Interviewer: The target is an endonuclease from Senegalimassilia anaerobia.

Target sequence: MSNLEKRAVDATAAYLCSKGYDVLDMLDGNEAVKIVARDNDTDETVFVSVQLRQRASDAEPAQPQRAEYEAEACEWLADHGNLGKCRFDAVLLTVAGDGRALLRHHINCLGTF

Starting minibinder: SRAEAYKKQDEEDWAEMDALVEKYGADKLKKPGPFNIVFSLPKKSPFGQPVVVVLLYFNPPSQ

A model of the two together, with the target as the first chain:
């Protein structure tokens, strides 16, 4: 995972904490599910993907394969037990060359946006 | 197209954040930590999904 990708995952975790989520796990080795968090408002376990985009790019944002997303979520649940309701969110971080970024958090999207 | 819709929404969100910075001043952009969360706006995507849009900075690494 590139340094910029790691910073994007770290920024997403900080954002989630700022919104009252509890970050349960950071999954550096995964392809799709990068963060597992608890949404304390809805009592859901949230599986979060993180994608990067450059602001100057016209390319469509990359999306993780749904099968990998589902498999990685199932793997985590098998290791931690059934925690009740689950949700799949996606975060797209669009970085500008001047140090700014827009983080776009798509709620309950099954890893797509 | 989907890519065009995202590009348009992205440009609108950047413009909205620039206006907020102008209104409230640049000093509100500097907060402690490696990631400065400046503004957070609830929105809906062009396809109706709930979305939160956040302006933040990636602080450069300290030397």
């Amino acid at each position: 995972m590139s340094n910029l990708e790691k910073r994007a995952v770290d920024a997403t975790a900080a954002y989630l904490c700022s919104k009252g989520y509890d970050v349960l796990d950071m999954l550096d080795g995964n392809e799709a599910v990068k963060i597992v968090a608890r949404d304390n408002d809805t009592d859901e376990t949230v599986f979060v993907s993180v994608q990067l985009r450059q602001r100057a790019s016209d390319a469509e944002p990359a999306q993780p394969q749904r099968a990998e997303y589902e498999a990685e979520a199932c793997e985590w649940l098998a290791d931690h037990g059934n925690l009740g309701k689950c949700r799949f969110d996606a975060v797209l971080l669009t970085v500008a060359g001047d140090g700014r970024a827009l983080l776009r958090h798509h709620i309950n999207c099954l890893g797509t946006f | 197209s989907r890519a065009e819709a995202y590009k348009k929404q992205d440009e609108e969100d950047w413009a909205e954040m620039d206006a907020l910075v102008e209104k409230y001043g640049a000093d509100k952009l500097k907060k402690p930590g490696p990631f400065n969360i400046v503004f957070s706006l609830p929105k809906k995507s062009p396809f109706g999904q709930p979305v939160v849009v956040v302006l933040l900075y990636f602080n450069p690494p300290s030397q």

Designer: All structures and binding outcomes here are model predictions, with nothing measured experimentally.

Interviewer: The first variant changes R to K at position 2 and F to Q at position 58. What do the old residues touch?

Designer: Binder R2 hydrogen-bonds to the backbone of target F113. F58 rests against the target's L4, R7, A11, L93, V95 and A101, with a backbone hydrogen bond to G99. The variant ranks far worse and cannot be placed reliably, so the starting design remains the parent, our best so far. A polar glutamine may suit that largely hydrophobic patch poorly, but this pair cannot separate the causes.

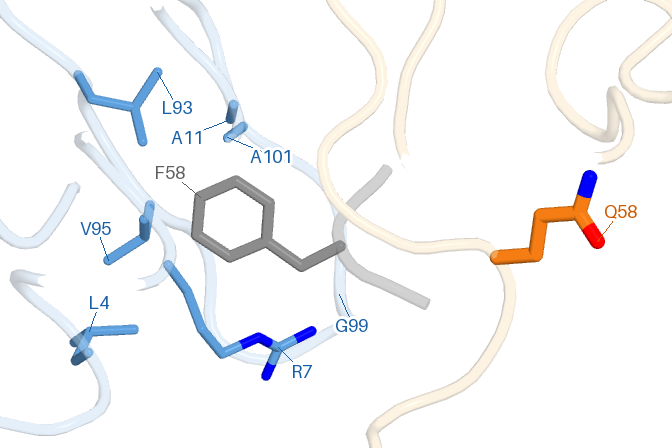
F58Q overlaid on the parent's pose near target L4, L93 and V95, with the old side chain gray, the new orange and target residues blue. Each close-up shows one of several predicted models, with close polar atoms joined by dashes; the text goes by what most predictions agree on, which may be fewer bonds.

Interviewer: What about P to M at position 50 with V to Y at position 51?

Designer: In the binder's second strand, P50 contacts target I107 and shares a backbone hydrogen bond with it, while V51 lies against R104 and H106. The ranking is about the same. M50 keeps only the hydrogen bond, and Y51 keeps both partners. Backbone pairing may matter more here than side chains.

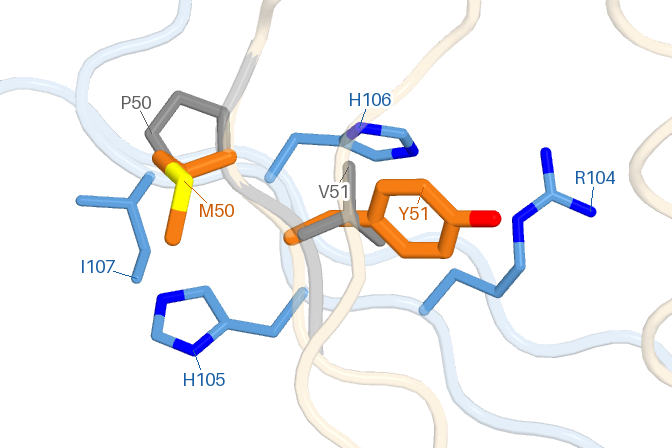
P50M and V51Y beside target R104, H105, H106 and I107.

Interviewer: And A to K at position 3?

Designer: A3, in the binder's first helix, touches target E60. This ranks level with the parent. Despite its opposite charge, lysine forms no lasting contact with E60 or any other target residue.

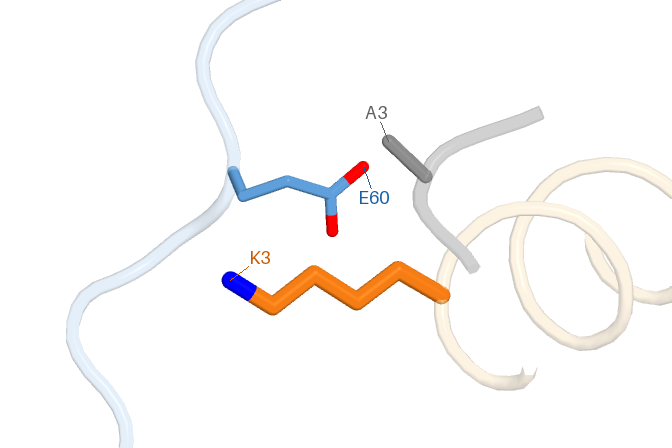
A3K near target E60.

Interviewer: Suppose we change Q to E at position 49 and V to A at position 51.

Designer: Q49 grazes target N108, C109 and T112, and V51 sits against R104 and H106. The rank hardly moves. E49 brushes I107 and N108, and A51 only skims H105 and H106, suggesting that close packing at 51 is dispensable.

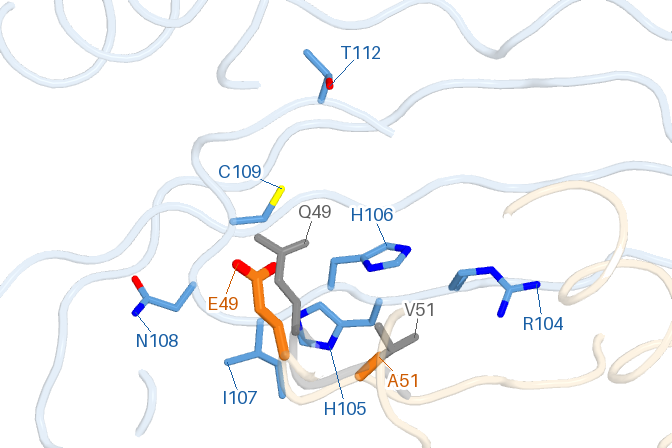
Q49E and V51A near target H105, H106, I107 and N108.

Interviewer: What does Q to E at position 9 do?

Designer: Q9, on the first helix, just reaches target R104. The variant ranks much like the parent, although glutamate makes a salt bridge to R104. Binder D10 and D13 already pair with that arginine, so another acid may add little.

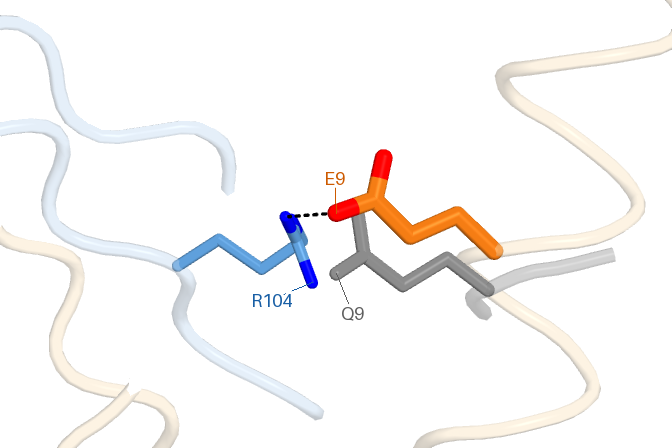
Q9E beside target R104.

Interviewer: How about W to F at position 14?

Designer: W14 nestles among target R55, A96, R100, A101 and L102. Phenylalanine ranks about equally. It reaches the same residues, so a smaller aromatic ring appears sufficient.

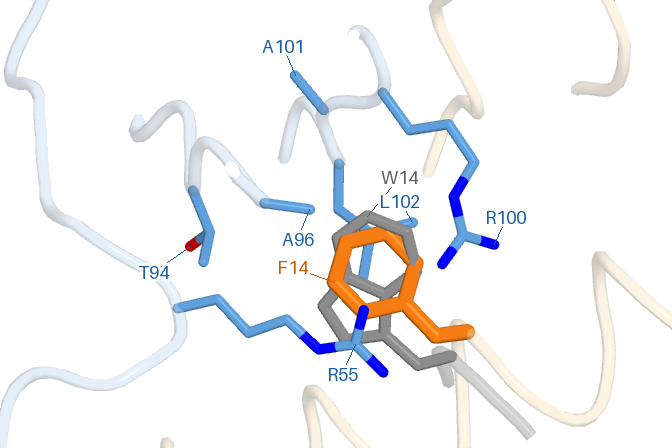
W14F among target R55, A96, R100, A101 and L102.

Interviewer: And F to A at position 58?

Designer: That removes the ring lying against target L4, L93, V95 and their neighbours. The ranking is essentially unchanged. Alanine loses the packing but retains the backbone bond to G99, so the pose evidently holds without the ring.

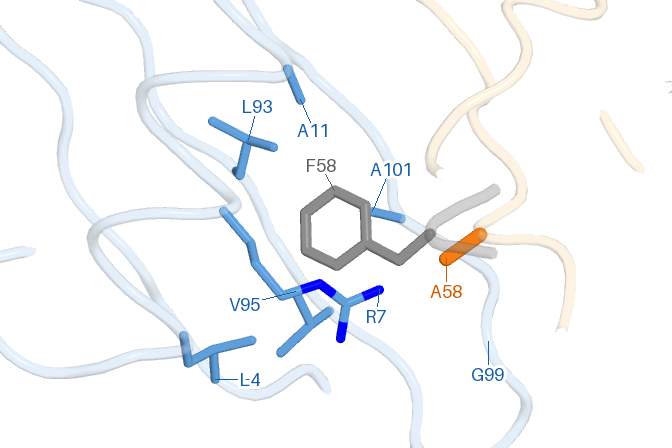
F58A facing target L4, L93, V95 and G99.

Interviewer: What happens with R to K at position 2 alone?

Designer: R2 supplies the hydrogen bond to target F113's backbone. Lysine ranks about the same, with no persistent target contact. The first variant's drop therefore probably comes from Q58, or from the combination. Since alanine is tolerated at 58, introducing a polar group there may cost more than removing the ring.

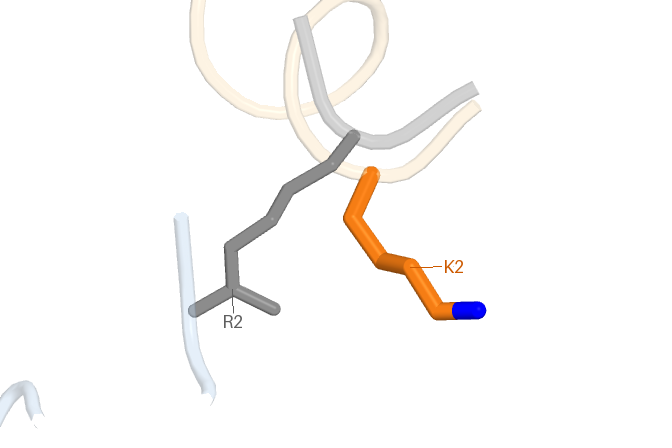
R2K with the old binder overlaid on the new pose, and no target residue close enough to draw.

Interviewer: And R to W at position 2?

Designer: The same bond to F113 is at stake. This ranks neither better nor worse. Tryptophan lies against target A62 and Q63, while binder Y6 exchanges packing on F113 for a hydrogen bond to H106. None of these tolerated substitutions is carried forward.

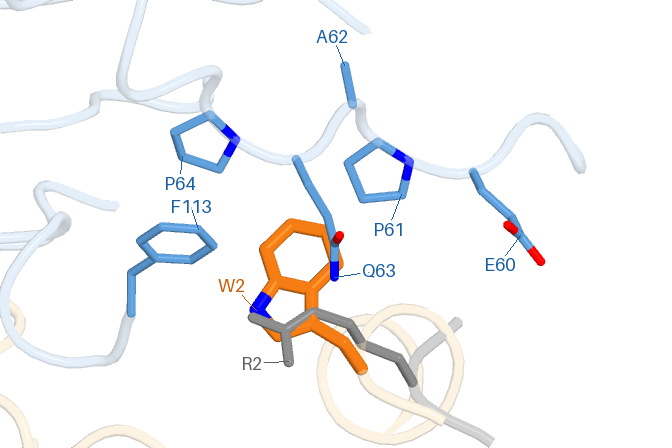
R2W near target A62, Q63 and F113.

Interviewer: Take L to V at position 55 with P to Q at position 60.

Designer: L55, on the second strand, leans on target R100, while P60 sits in a loop without a regular target partner. The pair ranks worse and is dropped. V55 only grazes A101, and Q60 finds no partner. The shorter side chain may cover the target less well, or losing proline may loosen the loop.

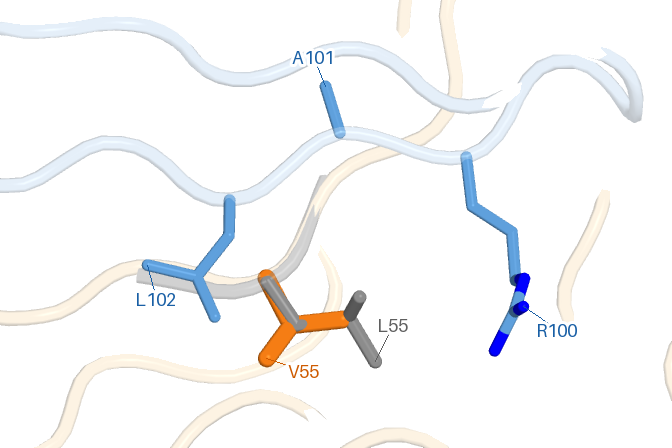
L55V near target R100, A101 and L102.

Interviewer: What about M to W at position 17?

Designer: M17, on the first helix, touches target L102. Tryptophan ranks better, and this variant becomes the parent. W17 lies against R100 and hydrogen-bonds to the backbone of A101. The likely advantage is a broad ring that covers the arginine's side chain and also carries a hydrogen-bond donor, which methionine lacks.

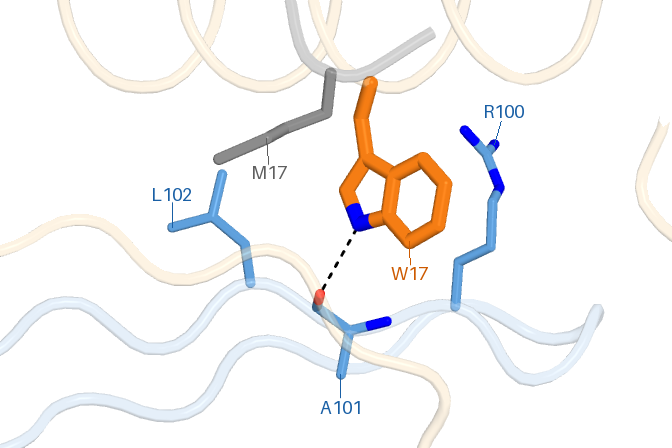
M17W beside target R100, A101 and L102.

Interviewer: On that parent, how does L to Y at position 55 fare?

Designer: L55 now rests on target L102. The variant ranks better, so Y55 is kept alongside W17. Tyrosine has the same partner, and the contacts don't explain the gain. Its larger surface may fit more snugly.

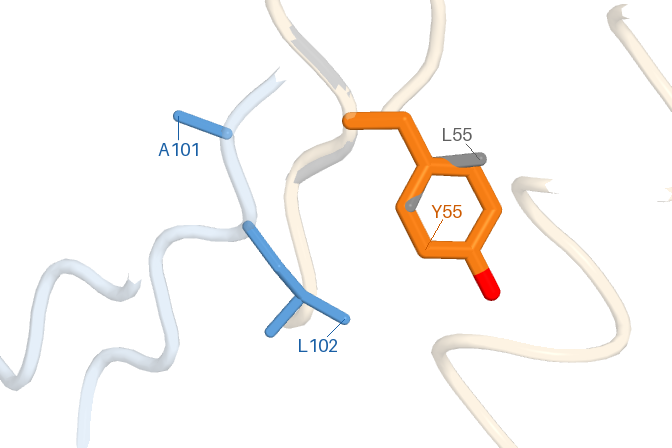
L55Y beside target A101 and L102.

Interviewer: What of Y to F at position 6 with D to I at position 13?

Designer: Y6 contacts target H106 and F113, and D13 forms a salt bridge with R104. Together the substitutions rank worse, leaving the parent in place. F6 keeps its partners, while I13 trades the bridge for contact with L102. Binder W17 also loses its bond to A101. Those lost polar interactions could contribute, but neither substitution is isolated.

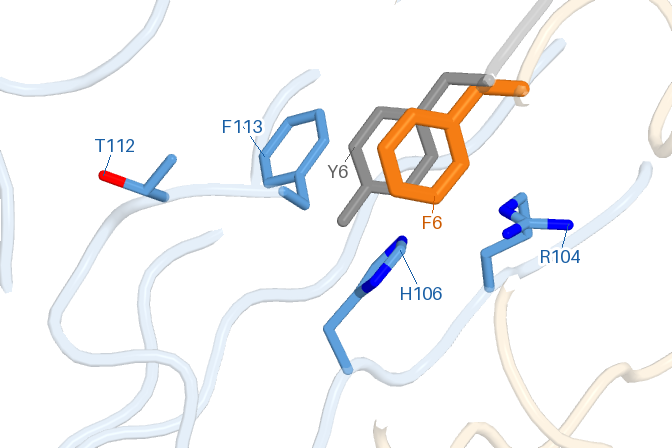
Y6F near target R104, H106 and F113.

Interviewer: How does R to W at position 2 do on this parent?

Designer: Here R2 only brushes target F113. This time tryptophan ranks worse and is discarded. It contacts Q63, P64 and F113, while binder Y6 loses F113 and binder F35 loses target D10. The contacts give no clear cause, but tolerance of bulk here seems to depend on the rest of the binder.

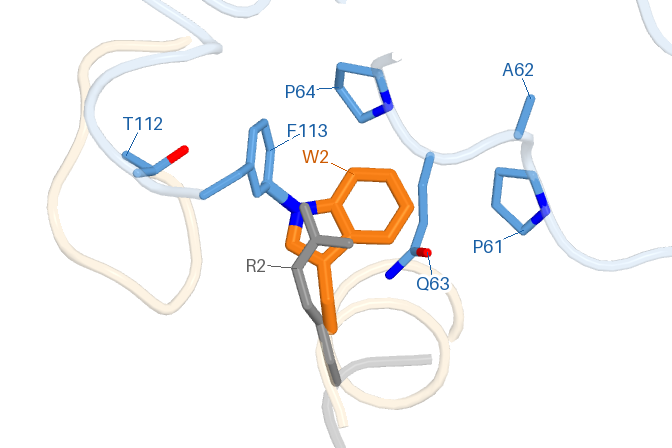
R2W near target Q63, P64 and F113.

Interviewer: And R to Q at position 2?

Designer: The parent again has just that light touch on F113. Glutamine ranks about the same and isn't kept. It makes no sustained target contact, and Y6 loses F113 here too, so that loss alone is unlikely to explain tryptophan's result.

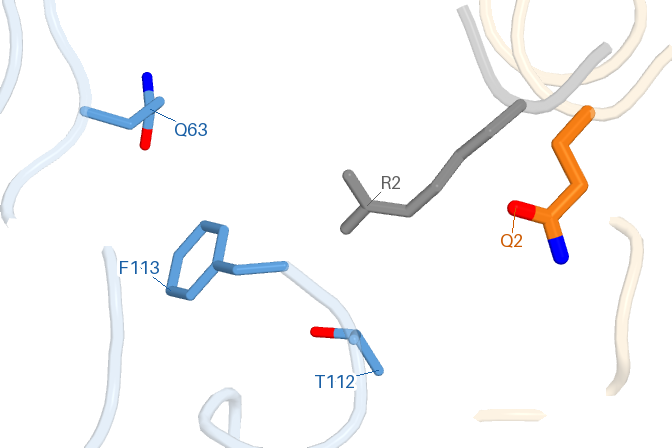
R2Q near target Q63, T112 and F113.

Interviewer: What about Q to F at position 9 with P to W at position 61?

Designer: Q9 skims target R104, and P61, in the binder's end loop, touches target R7. The pair ranks better and is kept. F9 lies against R104, and W61 against N3. Binder Y6 gains contact with E60 and R104, and K7 pairs with target D58, while the salt bridges from binder D13 to R104 and D18 to R55 disappear. An aromatic face can interact favorably with arginine, which may help, though the credit could belong to either substitution or both.

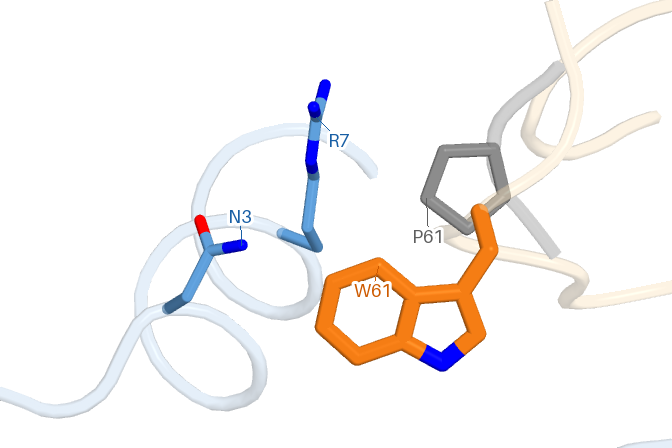
P61W near target N3 and R7.

Interviewer: Which design is best overall?

Designer: That last variant, carrying F9, W17, Y55 and W61. It ranks far better than the start, with a confidently predicted interface.

Final sequence: SRAEAYKKFDEEDWAEWDALVEKYGADKLKKPGPFNIVFSLPKKSPFGQPVVVVYLYFNPWSQ

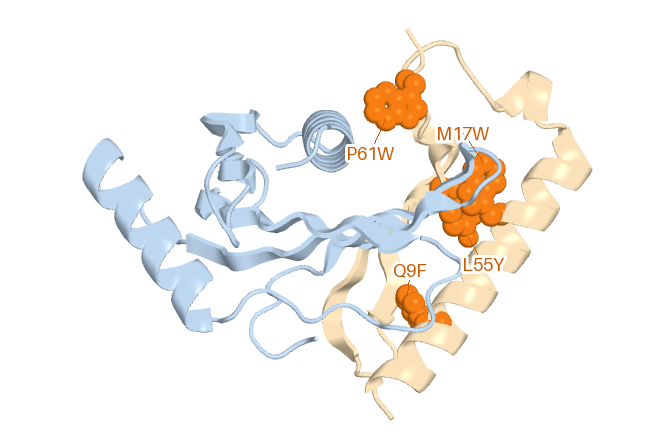
The final complex, with the target pale blue, the binder pale orange and side chains that differ from the start as orange spheres.

Interviewer: So what does this target want from a binder?

Designer: The predictions favor a strand that pairs along the target's backbone, with binder positions 50, 52, 54, 56 and 58 bonded to I107, H105, L103, A101 and G99. Hydrophobic side chains at binder 35, 37, 52, 54, 56 and 58 cover the face around target A11, Y15, L93 and L103, though most are never varied.

They also favor aromatics around target R100 and L102: tryptophan at binder 17, tyrosine at 55, and tryptophan or phenylalanine at 14. F9 and W61 help as a pair. Acidic binder D10 and D18 complement target R53, R104 and R100, although an extra acid at 9 brings no gain. Positions 3, 49 and 51 appear forgiving.

The predictions argue against glutamine at 58, at least alongside K2, and against tryptophan at 2 once W17 and Y55 are present. They also disfavor V55 with Q60, and F6 with I13.